# Round-by-round notes on a nanobody against MoaE

The surface under study is a mostly helical face of the target, molybdenum cofactor biosynthesis protein MoaE from an actinomycete. It is a mixed patch, with greasy side chains set among acidic ones, and a strand and loop with a basic residue along one side. The binder is a nanobody, a single antibody domain that reaches the target mainly through its three loops, CDR1, CDR2 and CDR3. Structures and outcomes here are all computed; the effects on binding are plausible, but nobody has measured them.

Target sequence: MSTKQILNNGDTWLELTDNVLNVGEIYNWTAIPSCGAVVVFSGIVRDHADGRTDVTSLTYEAYDDQVVAKLKLIADEMRVRWVDLGRIALIHRIGTLSLGESSVVVTVSSPHRPNAFAAAQFGIDALKVSVPIWKQEHWKDGTDWGTNSHDISDAQKVDSAESSVS

Starting binder sequence: EVQLVESGGGTVQPGGSLRLSCEVSGTIVSRNIAGWDRQAPGKQRELVATILVSGKTDYADSVKGRFAISRDKDKNTVYLEMNNLKPEDTAVYYCDVFAWSESAGRYRLSWGQGTQVTVSS

In silico complex, binder last:
Amino acid sequence: MSTKQILNNGDTWLELTDNVLNVGEIYNWTAIPSCGAVVVFSGIVRDHADGRTDVTSLTYEAYDDQVVAKLKLIADEMRVRWVDLGRIALIHRIGTLSLGESSVVVTVSSPHRPNAFAAAQFGIDALKVSVPIWKQEHWKDGTDWGTNSHDISDAQKVDSAESSVS
Amino acid sequence: EVQLVESGGGTVQPGGSLRLSCEVSGTIVSRNIAGWDRQAPGKQRELVATILVSGKTDYADSVKGRFAISRDKDKNTVYLEMNNLKPEDTAVYYCDVFAWSESAGRYRLSWGQGTQVTVSS
């Protein structure tokens, strides 16, 4: 059973939820008067993966009860690297998602756009590498259904290993 | 390019200790998140320990209180002190660094070939 978790201290919003992600609400929360920039990243369920072109849904599962604690490490690191960030949201949905739904939202506000972009990029990249969330891709192949399951962090680790070998 | 070379593995009896080392080139360890993962035969790779740029550390529950991650800025090296070792700690241990990759246009995790740790009586 996947575990729902939340921590929000007013300026950092970390959440693992089975609710639909309201990207607009998260954007509105992120925008504060002292910051002239907001960057929003939203990961969207696509109709293909790993050579399949008829993916119908994704299921995300998280069994580690420390997911929000790991998200907090990422947010703390973001604030060390970029000292003037306003608000940060790192929010991942669990459960079964349909095509076009958002699985993950990362938002950052900052006084000016360079730090918002840089920190948001770091945030999503770090999340995908370090947070133990399992992804199952579902598709229809004739009269049969198929699935492909993998830890999202394992896929990123394999990709990184290729760059270090050359 | 980032290169990592793990060493210090070996065979020890239960209750024993080992110190793993990871020499890093191509990036500055103290400017990046570093860590150790392990993979036992037939098991999935698991994160064991992480050290942040700030110096904060984080550990898997299974190793808390027994393992300690550290780094040496002058030697550009990451360490894992492993104490009170148990048979379930038997695995290949991989050092990793999470750094910006210009070729990929994103932050990536890099790791080396690993070093074997075997805990048996």

Numbering runs sequentially along each chain, so it does not follow the usual antibody schemes. In the starting model, the binder's Ile33 (CDR1) and Val53 (CDR2) lie against the target's Glu77, and Asp58 (CDR2) against Leu73. In CDR3, Phe98 and Tyr107 cover Phe122 and Asp125. Nearer the strand, the binder's Asp37 forms a salt bridge with Lys157, and Arg106 forms one with Asp159. Each round changes the running best, which at first is this starting design.

Round 1. The binder is altered by Asn32Arg/Leu52Glu. Its grip on the target is thereby loosened, by prediction, and the running best stays as it was. Asn32, in CDR1, only grazes the target's Arg81; Leu52, in CDR2, sits lightly by Leu73 and Glu77. The new pose is too uncertain to read. A likely reason is charge: arginine would face Arg81, and glutamate would face Glu77, like against like in both places.

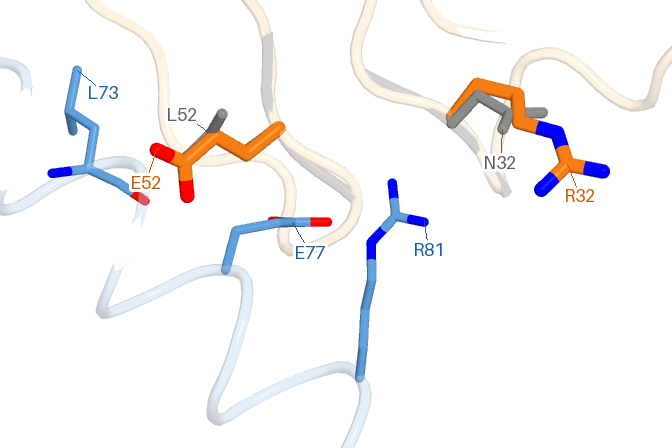
Asn32Arg and Leu52Glu laid onto the earlier pose, with the target's Leu73, Glu77 and Arg81; old side chains are gray, new ones orange and target residues blue. Dashes in these pictures mark polar contacts in a single prediction; a bond that most other predictions lack is treated as absent in the text.

Round 2. In this model, Val53Thr/Ser101Asp renders the binder much stickier toward the target, a predicted gain that makes it the new running best. At position 53 in CDR2, the backbone hydrogen bond to Glu77 and the contact with that residue both persist, and threonine's side chain adds a hydrogen bond to Glu77. A small polar group plausibly suits this acidic spot better than valine does. Asp101, in CDR3, has no lasting contact, like the serine before it. The pose also shifts, giving up Asp37's salt bridge with Lys157 and two hydrogen bonds from CDR3, so the gain cannot be assigned to one substitution.

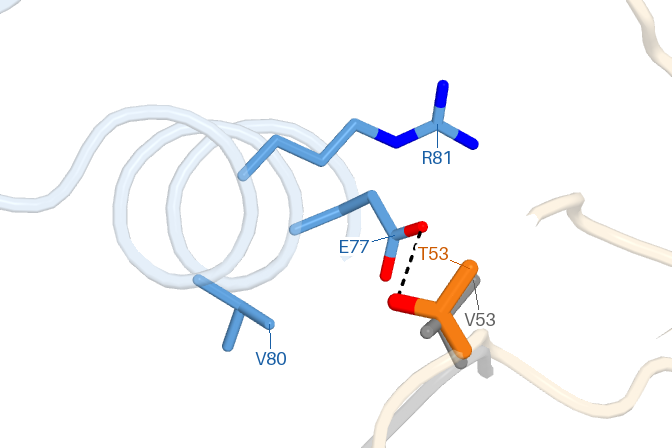
Val53Thr beside the target's Glu77, Val80 and Arg81.

Round 3. With Leu52Ile/Thr53Asn/Arg108Val/Leu109Phe, the association of this binder with the target seems to deteriorate badly, according to the prediction. The changes are set aside. Before them, Leu52 rests on Leu73, Thr53 holds Glu77 as described, Arg108 has no lasting contact and Leu109 only brushes Val158. The model gives no dependable view of the replacements. Disturbing the Thr53 contact may contribute, but four changes made together cannot be separated.

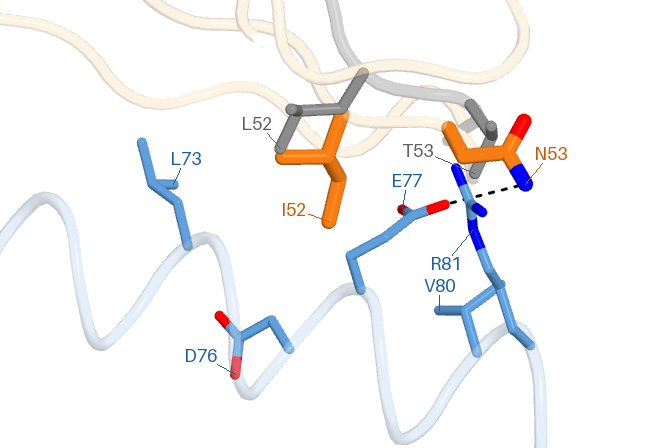
Leu52Ile and Thr53Asn near the target's Leu73, Asp76, Glu77, Val80 and Arg81.

Round 4. Ser54Ile/Arg106Leu on the target: probable impairment, predicted to be large. The running best is kept. In CDR2, Ser54 only skims Glu77 and Val80, whereas isoleucine lies squarely against Val80. In CDR3, residue 106 stays at the edge of Gln121 and Asp125 before and after. The pose moves, and one greasy contact is gained, so the contacts alone do not account for the drop. Losing arginine's positive charge near Asp125 may be part of it.

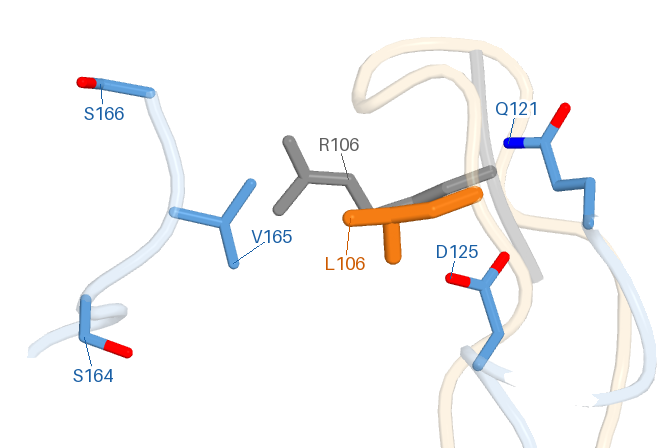
Arg106Leu near the target's Gln121, Asp125, Ser164, Val165 and Ser166.

Round 5. Flagging Thr53Val/Arg106Lys: probably much looser than the running best, which therefore stands. Valine restores the starting residue at 53 and cannot make the side-chain hydrogen bond that threonine makes to Glu77, a plausible cost. Lysine keeps the positive charge at 106, where arginine has only light contact with Gln121 and Asp125. The variant's pose is unclear, and the two effects remain tangled.

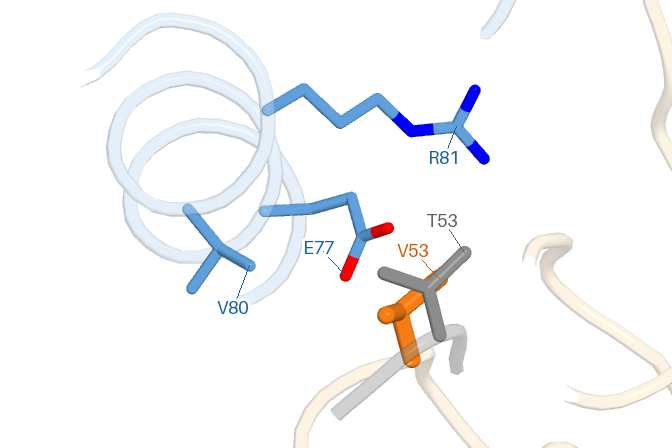
Thr53Val beside the target's Glu77, Val80 and Arg81.

Round 6. The binder is altered by Ala34Val/Arg108Val. Its grip on the target is thereby tightened, the model predicts, and both changes are carried forward. Position 34, in CDR1, has no lasting contact with either residue. At 108, in CDR3, arginine also touches nothing steadily, while valine settles against the target's Val158. Greasy against greasy is a sensible match there, though the paired change at 34 keeps the credit uncertain.

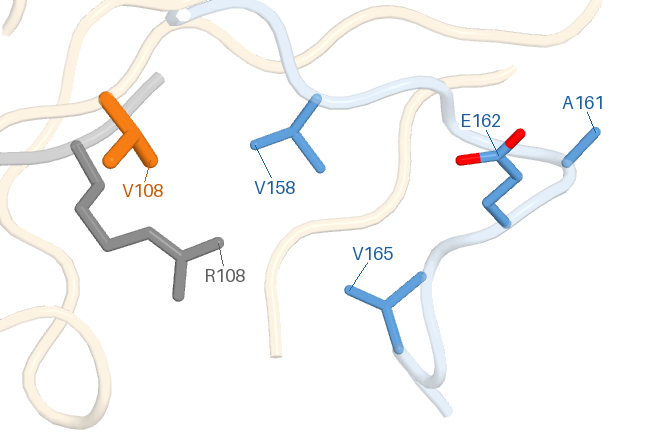
Arg108Val near the target's Val158, Ala161, Glu162 and Val165.

Round 7. In this model, Leu52Ile/Lys56Ile renders the binder less sticky toward the target, by prediction, and the running best is unchanged. Both residues are in CDR2. Isoleucine 52 still rests on Leu73, just as leucine does. Lys56 has a salt bridge with Asp76, though it also sits near the like-charged Lys72; isoleucine makes no lasting contact in its place. Ile33 also loses its contact with Phe122. The lost salt bridge is a reasonable suspect.

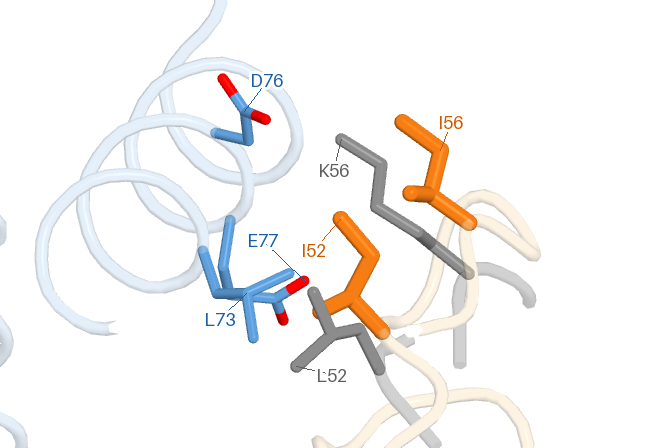
Leu52Ile and Lys56Ile with the target's Leu73, Asp76 and Glu77.

Round 8. With Asp58Asn/Tyr107Gly, the association of this binder with the target seems to deteriorate sharply in the prediction, so neither change is kept. Asp58, in CDR2, lies on Leu73. Tyr107, in CDR3, covers Gln121, Phe122 and Asp125, and its backbone hydrogen-bonds to Asp125. The new pose is not reliable, but glycine has no side chain with which to cover those three residues, which probably matters.

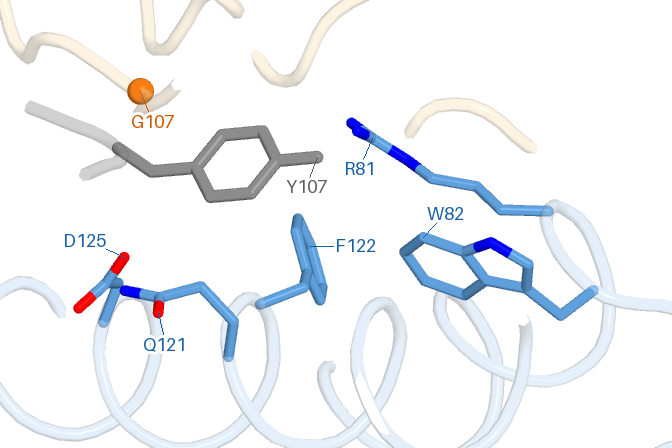
Tyr107Gly laid onto the earlier pose, with the target's Arg81, Trp82, Gln121, Phe122 and Asp125.

Round 9. Ile28Thr/Arg31Glu/Val34Ala/Val108Lys on the target: probable impairment, as predicted, and the running best holds. In CDR1, residues 28 and 34 lack lasting contacts throughout, and residue 31 merely grazes Arg81 in either form. In CDR3, lysine gives up valine's contact with Val158, and Tyr107 loses touch with Gln121. A charged side chain is probably a poorer partner for Val158, although four substitutions share the result.

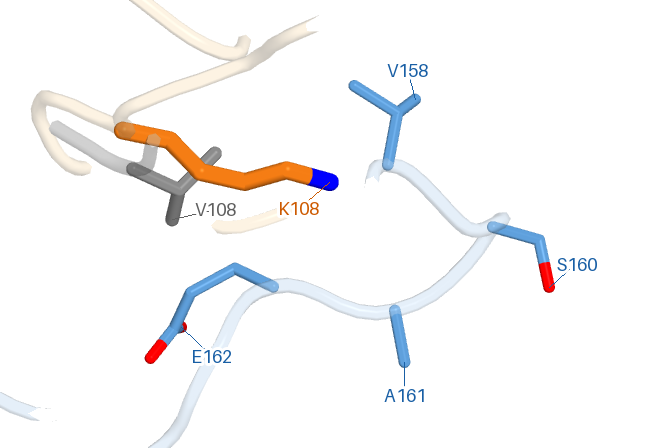
Val108Lys near the target's Val158, Ser160, Ala161 and Glu162.

Round 10. Flagging Asn32Asp/Ser110Val: probably much looser than the running best, which is retained. Asn32 skims Arg81, and Ser110, in CDR3, skims Val158. On paper, an acid near Arg81 and a greasy residue near Val158 both look suitable. The variant's pose is not trustworthy, and the known contacts do not explain the result.

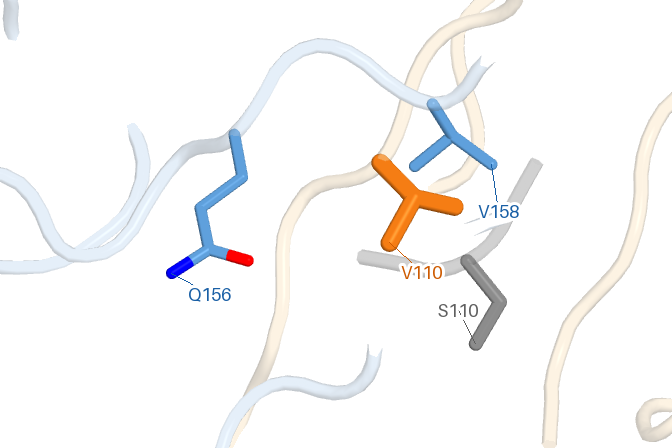
Ser110Val near the target's Gln156 and Val158.

Round 11. The binder is altered by Gly105Arg/Tyr107Gly. Its grip on the target is thereby greatly loosened, again by prediction, and the changes are dropped. Gly105 lightly meets Gln121, while Tyr107 covers Gln121, Phe122 and Asp125. No clear pose emerges for the pair. Removing the tyrosine side chain is again a likely cost; the effect of arginine at 105 is not isolated.

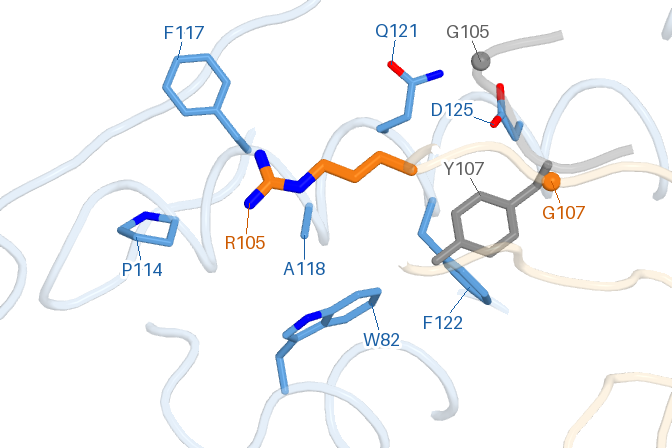
Gly105Arg and Tyr107Gly near the target's Trp82, Pro114, Phe117, Ala118, Gln121, Phe122 and Asp125.

Round 12. In this model, Leu52Tyr/Arg106Ala renders the binder far less sticky toward the target, a prediction that leaves the running best in place. Leu52 rests on Leu73, and in the current pose Arg106 hydrogen-bonds to the target's Gln156. Alanine's short side chain cannot make that bond, which may hurt. The bulkier tyrosine at 52 may also fit poorly, but the uncertain pose cannot settle it.

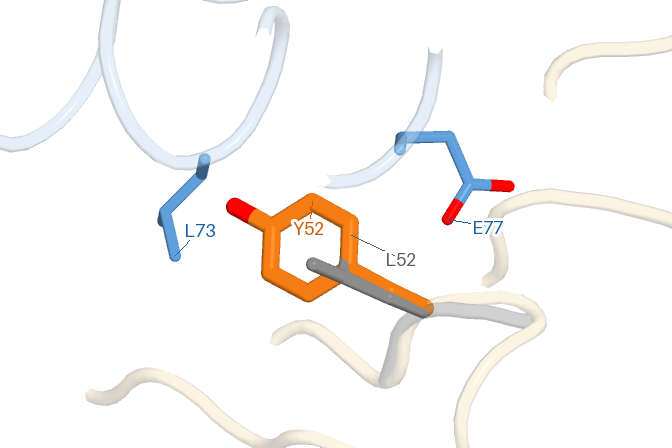
Leu52Tyr laid onto the earlier pose, with the target's Leu73 and Glu77.

Round 13. With Arg31Tyr/Leu52Ala, the association of this binder with the target seems to deteriorate strongly, on prediction, and the running best is kept. Arg31 barely reaches Arg81, whereas Leu52 lies on Leu73. Alanine is smaller and would probably cover Leu73 less well. The pose is too doubtful to show what tyrosine does.

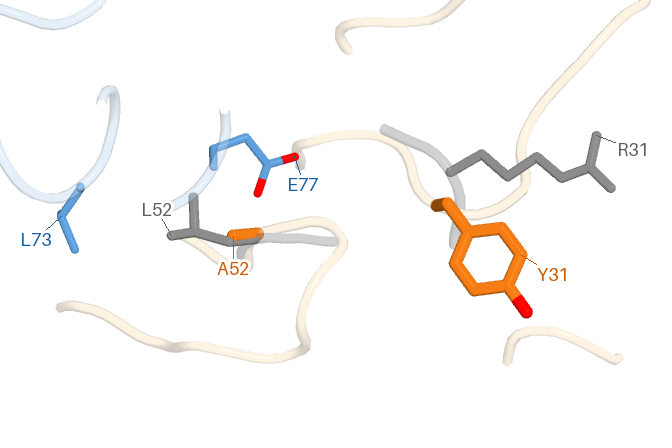
Arg31Tyr and Leu52Ala laid onto the earlier pose, with the target's Leu73 and Glu77.

Round 14. Ser54Leu/Ser110Trp on the target: probable impairment, predicted to be severe, so both serines stay. Leucine 54 lies against Val80, where serine only skims it and Glu77. Tryptophan 110 keeps no lasting contact, not even serine's light one with Val158, and Ile33 comes away from Phe122. Tryptophan's bulk may be hard to accommodate; the added contact at 54, at least, does not rescue the pair.

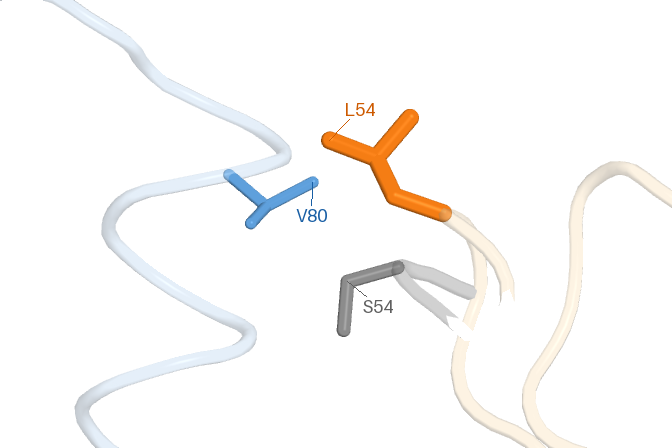
Ser54Leu beside the target's Val80.

Round 15. Flagging Lys56Gly/Arg106Glu: probably much looser than the running best, which stands. Glycine gives up Lys56's salt bridge with Asp76. Glutamate replaces an arginine that bonds to Gln156, and ends up near the like-charged Asp125, a probable source of repulsion. The pose shifts: Gly105 gains a backbone hydrogen bond to Gln121, while Ile33 loses Phe122 and Tyr107 loses Gln121.

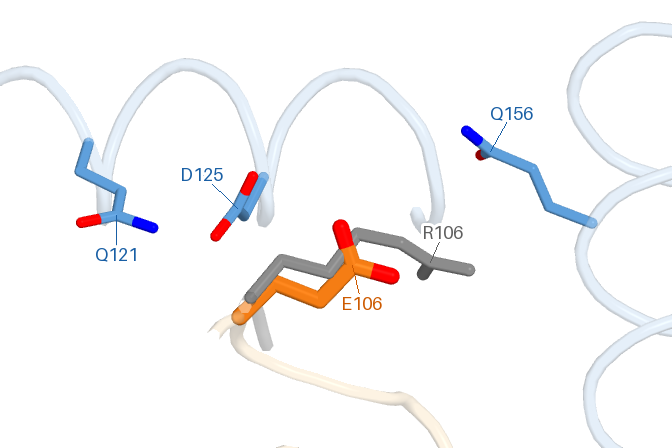
Arg106Glu near the target's Gln121, Asp125 and Gln156.

Round 16. The binder is altered by Asn32Asp/Ile33Arg. Its grip on the target is thereby much loosened, the prediction says, and neither change is adopted. Asn32 only grazes Arg81, but Ile33 lies against both Glu77 and Phe122. Placing a charged side chain by Phe122 probably sacrifices a good greasy contact. The model's pose is too unsure to show whether arginine finds Glu77 instead.

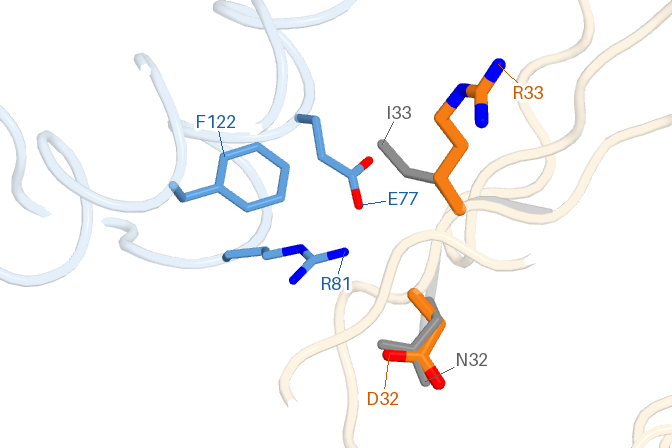
Asn32Asp and Ile33Arg laid onto the earlier pose, with the target's Glu77, Arg81 and Phe122.

Round 17. In this model, Arg31Glu/Asn32Glu/Leu52Ile/Lys56Ile renders the binder stickier toward the target, by prediction, and it becomes the new running best. Glutamate 32 forms a salt bridge with Arg81, which asparagine only grazes; residue 31 still just skims Arg81. Isoleucine 52 keeps Leu73, and isoleucine 56 has only slight contact with Leu73 and Asp76 in place of lysine's salt bridge. The pose shifts, Gly105 gains a backbone hydrogen bond to Gln121, and the Ile33–Phe122 and Tyr107–Gln121 contacts are lost. The same two CDR2 changes without the glutamates were predicted to weaken binding in round 7, so the CDR1 pair appears to make the difference, probably through opposite charges at Arg81.

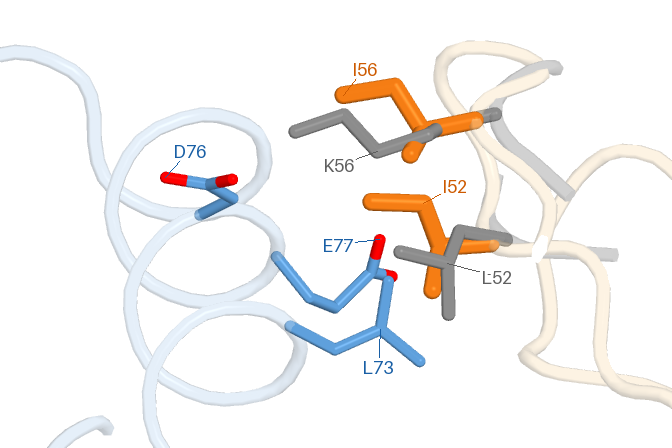
Leu52Ile and Lys56Ile with the target's Leu73, Asp76 and Glu77.

The round 17 binder is the overall best, predicted to bind far better than the starting design. Its modelled interface is held with moderate confidence.

Final binder sequence: EVQLVESGGGTVQPGGSLRLSCEVSGTIVSEEIVGWDRQAPGKQRELVATIITSGITDYADSVKGRFAISRDKDKNTVYLEMNNLKPEDTAVYYCDVFAWDESAGRYVLSWGQGTQVTVSS

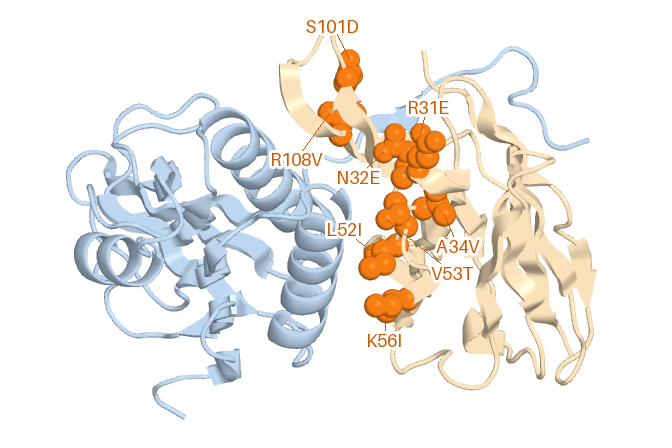
The whole final complex, with the target pale blue, the binder pale orange and the side chains that differ from the start shown as orange spheres.

What this target wants, as far as the predictions go, is a binder that matches each part of a mixed surface. Around Glu77, they favor a small hydroxyl side chain at 53: threonine is in the best design, while asparagine and valine appear only in weakened combinations. Position 33 should stay greasy. Position 52 favors a medium-sized greasy residue on Leu73; leucine and isoleucine both keep that contact, while glutamate, tyrosine and alanine all occur in losing pairs.

Near Arg81, glutamate at 32 looks favorable, but the idea is not simply "add an acid", since aspartate there fares badly in both of its pairings. Lys56 can be given up, apparently only when something else compensates.

In CDR3, the aromatic residues Phe98 and Tyr107 cover Phe122 and Asp125, and Tyr107 should not be cut to glycine. Arginine is the safest choice at 106, where leucine, lysine, alanine and glutamate all accompany large predicted losses. Valine suits 108, beside Val158, better than lysine seems to. Large greasy residues at 54, and valine or tryptophan at 110, are best avoided. Most of these changes were tried in company, so each lesson is a lean, not a proof.